Changing an antibody Fv against a glyoxalase-like protein

The target is a glyoxalase-like domain-containing protein from Actinomycetes.

Target sequence: MGVEVQVTFDCADPGALVEFWAYAVGGTVQPPPDGFASWAEALTAWGVPISEHNSRSAVIDPGGVTPRLFFQRVPEPKTAKNRVHLDLRAAPGLTGASRTGSAWAT

Starting Fv, numbered sequentially along each chain: VH: EVQLVQSGAEVKKPGSSVKVSCKASGYTFTDIYIHWVRQAPGQGLEWIGYIDPASGYTKYAQKFQGRVTLTSDKSTSTAYMELSSLRSEDTAVYYCARRKEGRLGFAVWGQGTTVTVSS VL: DIQMTQSPSSLSASVGDRVTITCRASEHVIVIVSWYQQKPGKVPKLLIYNNDKLQEGVPSRFSGSGSGTDFTLTISSLQPEDVATYYCQHFYGERWTFGQGTRLEIK

The predicted pose of the binder on its target:
Amino acid sequence: MGVEVQVTFDCADPGALVEFWAYAVGGTVQPPPDGFASWAEALTAWGVPISEHNSRSAVIDPGGVTPRLFFQRVPEPKTAKNRVHLDLRAAPGLTGASRTGSAWAT
Amino acid sequence: EVQLVQSGAEVKKPGSSVKVSCKASGYTFTDIYIHWVRQAPGQGLEWIGYIDPASGYTKYAQKFQGRVTLTSDKSTSTAYMELSSLRSEDTAVYYCARRKEGRLGFAVWGQGTTVTVSS
Amino acid sequence: DIQMTQSPSSLSASVGDRVTITCRASEHVIVIVSWYQQKPGKVPKLLIYNNDKLQEGVPSRFSGSGSGTDFTLTISSLQPEDVATYYCQHFYGERWTFGQGTRLEIK
Repeated sequence: MGVEVQVTFDCADPGALVEFWAYAVGGTVQPPPDGFASWAEALTAWGVPISEHNSRSAVIDPGGVTPRLFFQRVPEPKTAKNRVHLDLRAAPGLTGASRTGSAWAT
Repeated sequence: EVQLVQSGAEVKKPGSSVKVSCKASGYTFTDIYIHWVRQAPGQGLEWIGYIDPASGYTKYAQKFQGRVTLTSDKSTSTAYMELSSLRSEDTAVYYCARRKEGRLGFAVWGQGTTVTVSS
Repeated sequence: DIQMTQSPSSLSASVGDRVTITCRASEHVIVIVSWYQQKPGKVPKLLIYNNDKLQEGVPSRFSGSGSGTDFTLTISSLQPEDVATYYCQHFYGERWTFGQGTRLEIK
């Protein structure tokens, strides 16, 4: 019996990094919950201070191939290389396109 | 209408500091990071760093670490770049810029501020 | 750090020519590239974002493409007003880096 996996990235700018990884894995930026037009609206309604509105973000894959990627802002700069990599393989059926690379956390 | 309007030209002596302002209008100032870019005469563009106006968080390109300080003032919707220990090589046009949500590129630029460092 | 090497550093072409400018990453990693046009004395103007997306107000003769380490800005039919310096920019590791620029002139 397996368990679901979520990959979490510590980073400086979740709003930028989420766009990068959505592109890299062919996923989408997680939309706000039903009932809200934007994340700003939802976060305000939940009482989240504006200074924390870019503290978290996520990529989802509705096709179920890539686990959820979660991005959280941390104050610590990166001081060492990662000991874990994400290696991307070209998706079946993509013509002339290839996504290759290593996971990179800041 | 989204705009970034920068302070006027500066002439500085070597060893001094300069502080350039970038006033934002037409959007909520705390919604997106402000980036700084410079361009020496006849040269290419060079990324300096960014500030998050909402939290005050900053990140700098390694070559500027230790000499640049980015700040912002929410009450005036203004970002600032201060560069210290100026040298003649710091003579450049300094730009502020920002992304548009969902885009990895700088869609809006200030008009630029010329900083001249001369002995 | 990942370097972006632009080529050529300058070129001349005739009105109507197909023009290609290339930007190459120094390592085989995934990057996201944007392209800018800068005319003398003017601020840079975003042309292409997210590798291949056209910015609003940019003529459709401009396009971006690329895979692996090689990224290309194409002008399908050069116009006189396209005389400018062009820069690529990449995003990787939460850092932004510009290419050295390509000066484009009309013959």

All structures and binding outcomes here are computed predictions, not laboratory measurements.

Round 1 makes three light-chain changes: lysine in place of Ile30, and leucine in place of both Val31 and Tyr92. Ile30 rests against target Phe20, Ala24, Leu88, Arg99 and Thr100, Val31 grazes Phe20, and Tyr92 meets Phe20 and Trp104. Predicted affinity is compromised. No reliable pose emerges, but a charged lysine may suit that largely nonpolar patch poorly.

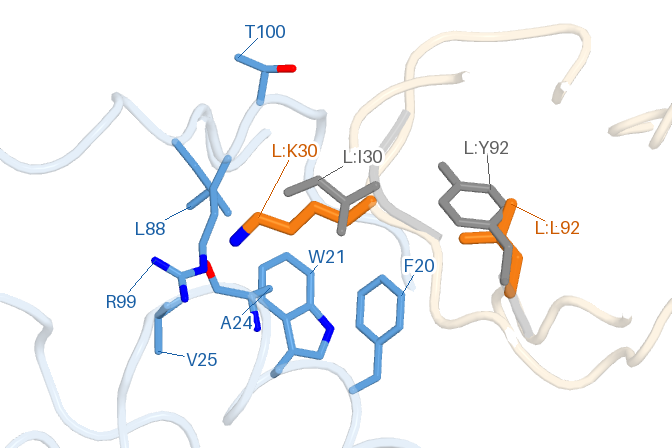
Light-chain Lys30 and Leu92 overlaid on the earlier pose near target Phe20 and Leu88, with old side chains gray, new ones orange and target residues blue. Throughout, dashed lines are the polar contacts of just the one model drawn; only those that persist from model to model count as bonds in the text.

Round 2 puts asparagine in place of heavy-chain Asp52, which pairs with target Arg73, glutamate in place of light-chain Val29, and phenylalanine in place of light-chain Gly93. The latter two only brush the target. The binder is expected to bind far less tightly. Its placement is uncertain, though losing the salt bridge plausibly contributes.

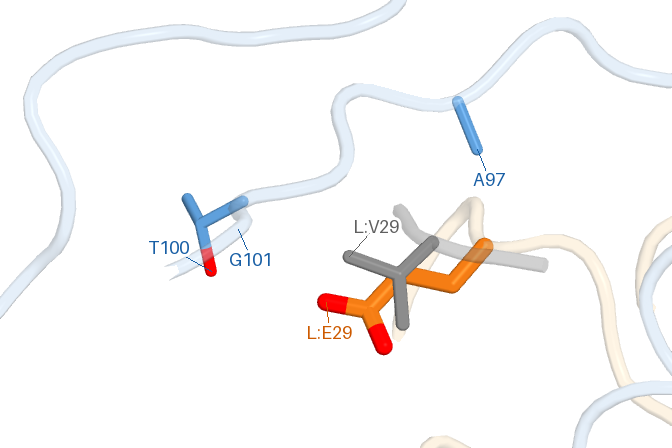
Glutamate in place of light-chain Val29, near target Thr100 and Gly101.

Round 3 changes heavy-chain CDR-H2: phenylalanine in place of Tyr50, which skims target Ala12 and Asp13, and asparagine in place of Tyr57, which lies against Ala12 and Pro75. Modelled affinity for the target improves, making this the current lead. Phe50 settles onto target Ala12, while Asn57 hydrogen-bonds to that residue's backbone and touches target Arg73. Smaller side chains may let the loop fit closer.

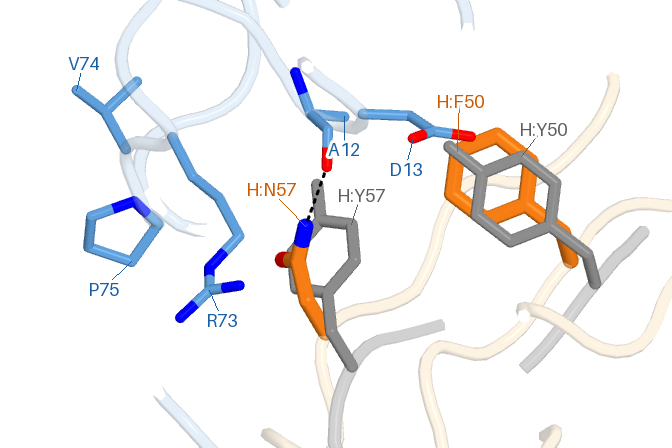
Heavy-chain Phe50 and Asn57, with target Ala12 and Arg73.

Round 4 tries glutamate in place of heavy-chain Ser55, tyrosine in place of heavy-chain Leu104, and leucine in place of light-chain Glu94. Ser55 grazes target Ser51 and Arg73, Leu104 covers the target helix at Ala16, Glu19 and Phe20, and Glu94 hydrogen-bonds to the target backbone at Ala12 and Asp13. Predicted affinity is severely compromised. The new contacts are unresolved, but leucine cannot make glutamate's side-chain hydrogen bonds, a likely cost.

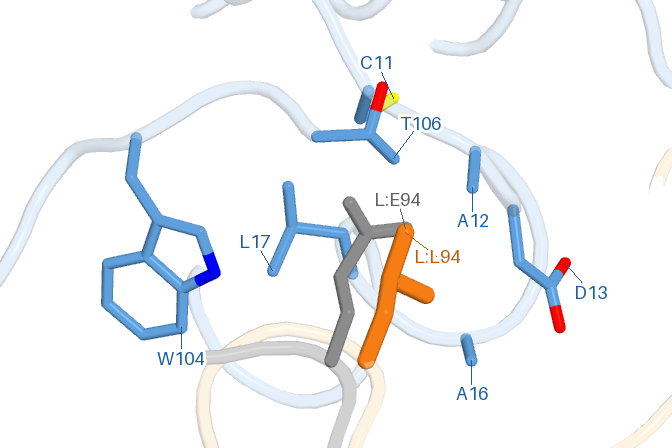
Light-chain Leu94 overlaid on the earlier pose, near target Ala12 and Asp13.

Round 5 places glutamine at light-chain Asn51, which hydrogen-bonds to target Tyr23, and glutamate at light-chain Gly93, which has no consistent partner. The binder is expected to bind more tightly, and both changes carry forward. Gln51 now simply leans on target Tyr23, Glu93 reaches target Thr100, and light-chain Ile30 leaves target Leu88. The added reach at position 93 may explain the gain.

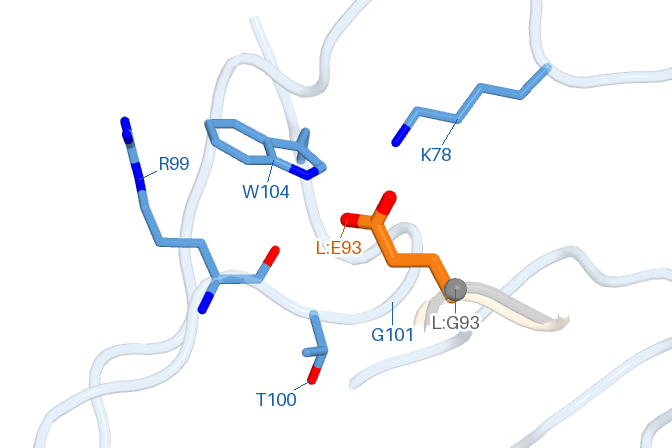
Glutamate in place of light-chain Gly93, near target Lys78 and Thr100.

Round 6 puts phenylalanine in place of heavy-chain Gly102, which brushes target Glu19, and histidine in place of light-chain Phe91, which sits against target Ala16, Leu17 and Phe20. Computed affinity for the target worsens sharply. Without a dependable pose, crowding in CDR-H3 and added polarity against the nonpolar helix face both remain possible causes.

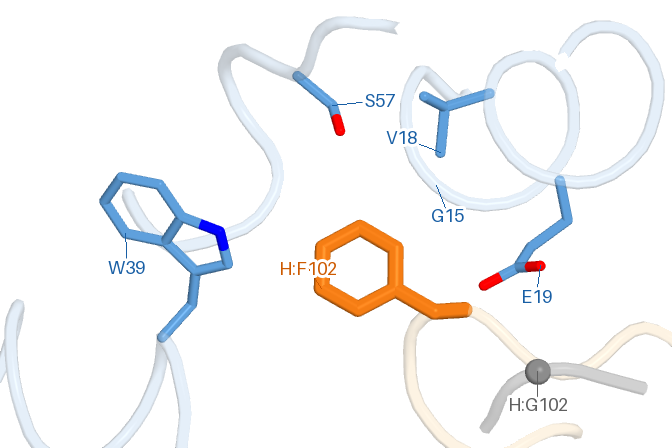
Phenylalanine in place of heavy-chain Gly102, near target Gly15 and Glu19.

Round 7 tries asparagine in place of heavy-chain Tyr33 and isoleucine in place of heavy-chain Asn57. Both old residues hydrogen-bond to the target's Ala12 backbone, and Tyr33 also engages target Asp13 and Asn54. Predicted affinity is essentially unaltered, so the current lead stays. Asn33 hydrogen-bonds to target Asp13, and Ile57 contacts target Ala12, Arg73 and Pro75. New packing may offset the lost bonds.

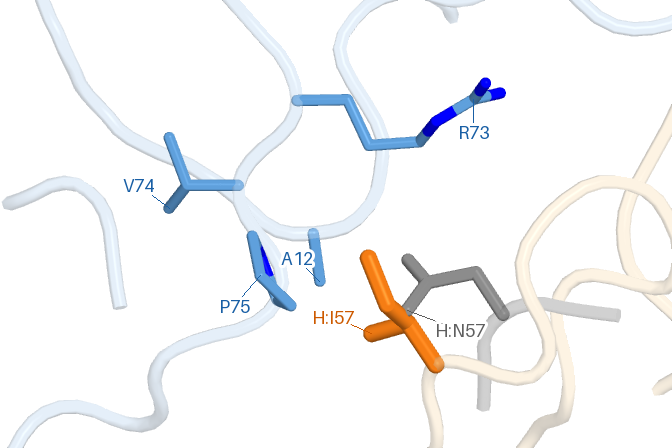
Isoleucine in place of heavy-chain Asn57, near target Ala12, Arg73 and Pro75.

Round 8 again puts asparagine in place of heavy-chain Tyr33, now with asparagine in place of light-chain Gln51, beside target Tyr23, and tyrosine in place of light-chain Phe91, on the helix face. The binder is expected to bind more tightly and becomes the current lead. Tyr91 keeps the ring's packing and adds a hydrogen bond to the target's Leu17 backbone. Asn33 bonds to target Asp13, and Asn51 to target Tyr23. Heavy-chain Asp52, Ser55 and Gly102 gain hydrogen bonds to target Asn54, Arg73 and Glu19, respectively. This wider network probably helps, though no single change can be credited.

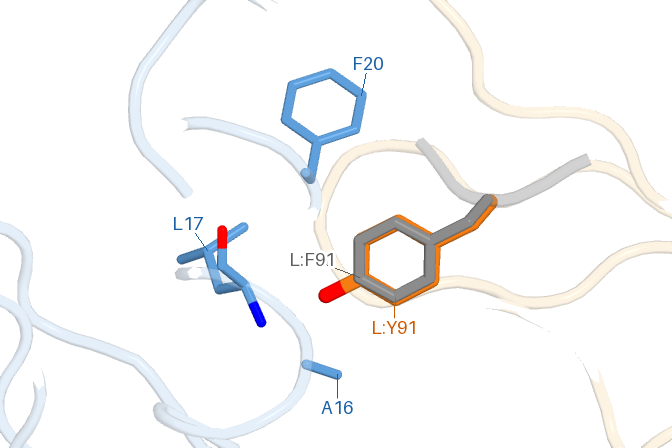
Tyrosine in place of light-chain Phe91, with target Ala16, Leu17 and Phe20.

Round 9 tries tyrosine in place of heavy-chain Phe50, which contacts target Ala12 and Asp13, and leucine in place of light-chain Ile32, which contacts target Phe20 and Tyr23. Modelled affinity for the target worsens greatly. Leu32 keeps those partners, but Tyr50 only grazes target Ala12, and the binder shifts. Despite new backbone bonds nearby, heavy-chain Asn33 and Asp52 lose their hydrogen bonds to target Asp13 and Asn54. The extra hydroxyl or the altered branching could disturb the fit.

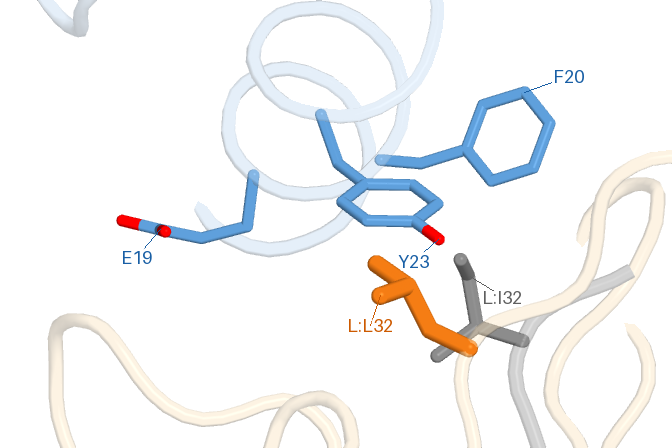
Leucine in place of light-chain Ile32, near target Phe20 and Tyr23.

Round 10 puts valine in place of heavy-chain Arg99, isoleucine in place of light-chain Tyr91, and aspartate in place of light-chain Glu93. Arg99 and Tyr91 bond to the target backbone at Gly15 and Leu17, while Glu93 now forms a salt bridge with target Lys78. Predicted affinity is heavily compromised. No trustworthy pose results, but the shorter replacements may all fail to reach those partners.

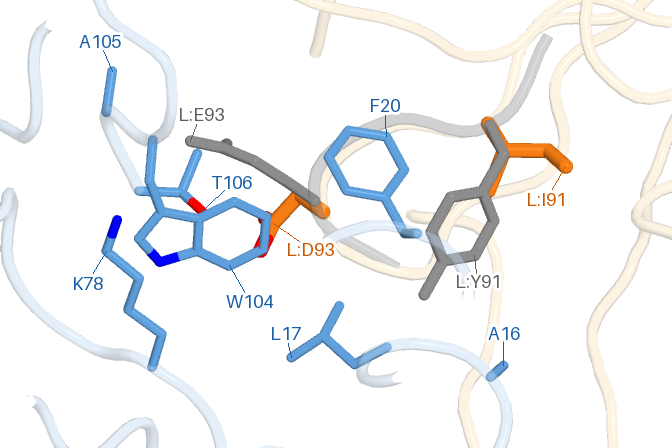
Light-chain Ile91 and Asp93, with target Leu17, Phe20 and Lys78.

Round 11 tries glycine in place of heavy-chain Asp31, leucine in place of heavy-chain Gly102, and glutamine in place of light-chain Glu94. Asp31 is peripheral, Gly102's backbone bonds to target Glu19, and Glu94 holds the target loop at Ala12 and Asp13. The binder is expected to bind much less tightly. Its position is unclear, though neutral glutamine may hold backbone NH groups less well than a carboxylate does.

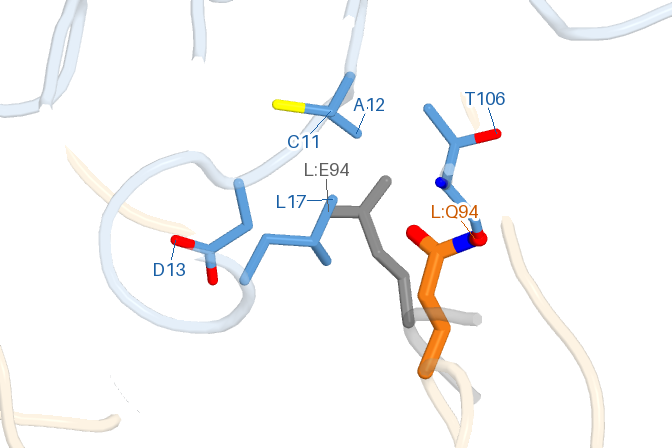
Glutamine in place of light-chain Glu94, near target Ala12 and Asp13.

Round 12 puts proline in place of light-chain Asn51, the partner of target Tyr23, and arginine in place of light-chain Glu94, which nestles against target Cys11, Ala12 and Leu17. Computed affinity for the target falls steeply. The complex cannot be placed reliably. Charge reversal could break the bonds to the target backbone, and proline could distort CDR-L2.

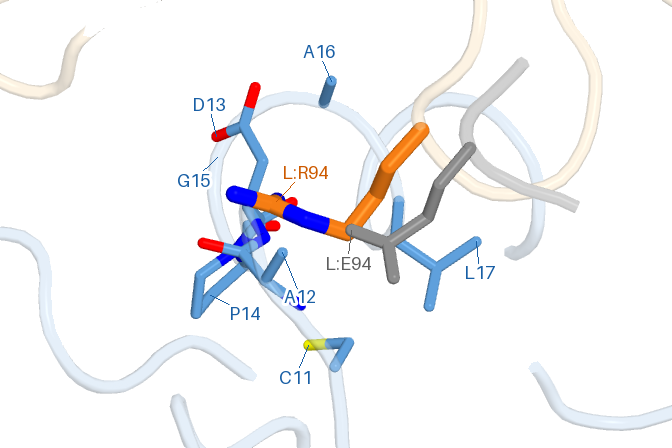
Light-chain Arg94 overlaid on the earlier pose, near target Cys11, Ala12 and Asp13.

Round 13 makes three heavy-chain changes: tyrosine in place of Thr30, lysine in place of Asn33, and isoleucine in place of Leu104. Thr30 meets target Ile50 and Asn54, Asn33 bonds to target Asp13, and Leu104 lies along the helix. Predicted affinity is badly compromised. There are no dependable contacts to explain why, although extra bulk in CDR-H1 is one possibility.

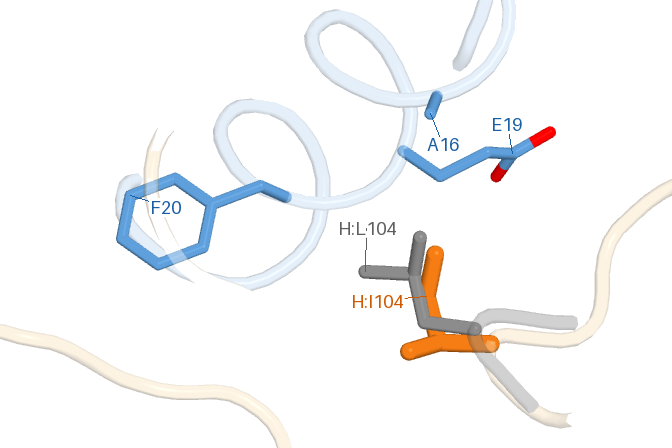
Heavy-chain Ile104 overlaid on the earlier pose, with target Ala16, Glu19 and Phe20.

Round 14 tries isoleucine in place of light-chain Val31, at the edge of target Phe20, and tyrosine in place of light-chain Glu93, the partner of target Lys78. The binder is expected to bind far less tightly. Ile31 stays marginal, while Tyr93 lies against target Trp104 and bonds to the backbone there and at Ala105. These gains apparently cannot repay losing the salt bridge and the hydrogen bonds from heavy-chain Ser55 and light-chain Tyr91.

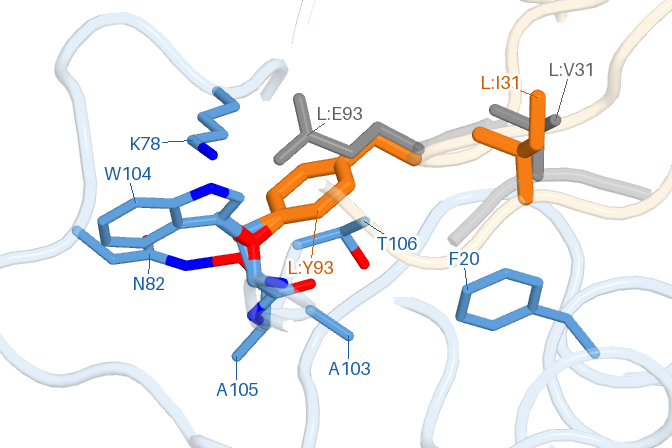
Light-chain Ile31 and Tyr93, with target Phe20, Lys78 and Trp104.

Round 15 puts tyrosine in place of heavy-chain Phe50, aspartate in place of heavy-chain Asn57, and tryptophan in place of light-chain Glu94. Asn57 touches target Arg73, and the other two engage target Ala12 and Asp13. Modelled affinity for the target worsens greatly. Asp57 gains a salt bridge to target Arg73, but Tyr50 makes only faint contact, and Trp94 touches target Ala12 without the backbone bonds. A looser hold on that loop likely dominates.

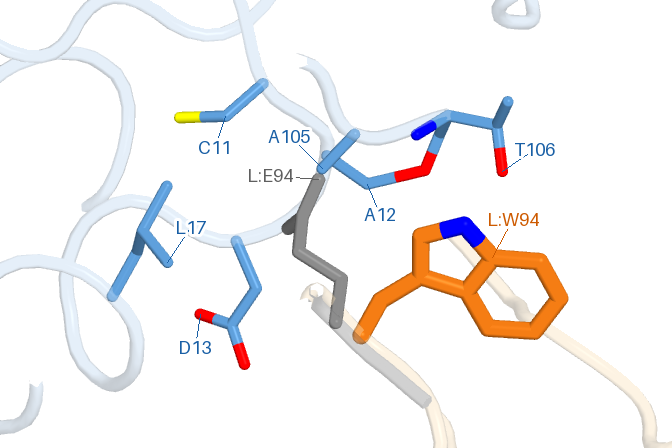
Tryptophan in place of light-chain Glu94, near target Ala12 and Asp13.

Round 16 tries aspartate in place of heavy-chain Asn57, beside target Arg73, and tryptophan in place of light-chain Tyr92, which now only skims target Phe20, Ser102 and Trp104. Predicted affinity is about unaltered, and neither change is kept. Asp57 again pairs with target Arg73, while Trp92 finds no lasting contact. The bridge may add little because heavy-chain Asp52 already pairs with that arginine.

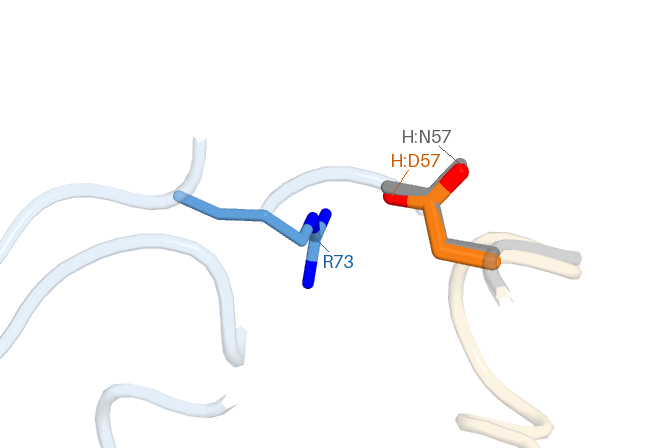
Aspartate in place of heavy-chain Asn57, with target Arg73.

The best design comes from round 8 and carries heavy-chain Asn33, Phe50 and Asn57 with light-chain Tyr91 and Glu93. It is predicted to bind far better than the start, with moderate confidence in its interface.

Final sequence: VH: EVQLVQSGAEVKKPGSSVKVSCKASGYTFTDINIHWVRQAPGQGLEWIGFIDPASGNTKYAQKFQGRVTLTSDKSTSTAYMELSSLRSEDTAVYYCARRKEGRLGFAVWGQGTTVTVSS VL: DIQMTQSPSSLSASVGDRVTITCRASEHVIVIVSWYQQKPGKVPKLLIYNNDKLQEGVPSRFSGSGSGTDFTLTISSLQPEDVATYYCQHYYEERWTFGQGTRLEIK

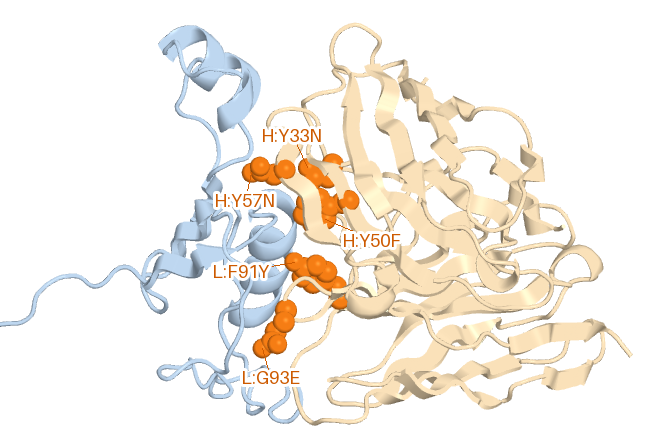
The final complex, with the target pale blue, the binder pale orange and side chains that differ from the start as orange spheres.

The predictions favor a close hold on the target's Ala12–Asp13 loop, using light-chain Glu94 for backbone hydrogen bonds, heavy-chain Phe50 for packing and heavy-chain Asn33 for a polar contact. Along the target helix from Ala16 to Ala24, they favor nonpolar light-chain Ile30 and Ile32 and heavy-chain Leu104, plus light-chain Tyr91, which both packs and hydrogen-bonds. Acidic side chains at heavy-chain 52 and light-chain 93 complement target Arg73 and Lys78, while heavy-chain 57 appears more tolerant.

The clearest thing to avoid is replacing light-chain Glu94, since every variant lacking it is predicted to bind far worse. The predictions also disfavor bulk at heavy-chain Gly102, a return to tyrosine at heavy-chain 50, and giving up either salt bridge. Because every round combines changes, these preferences for individual positions remain inferences.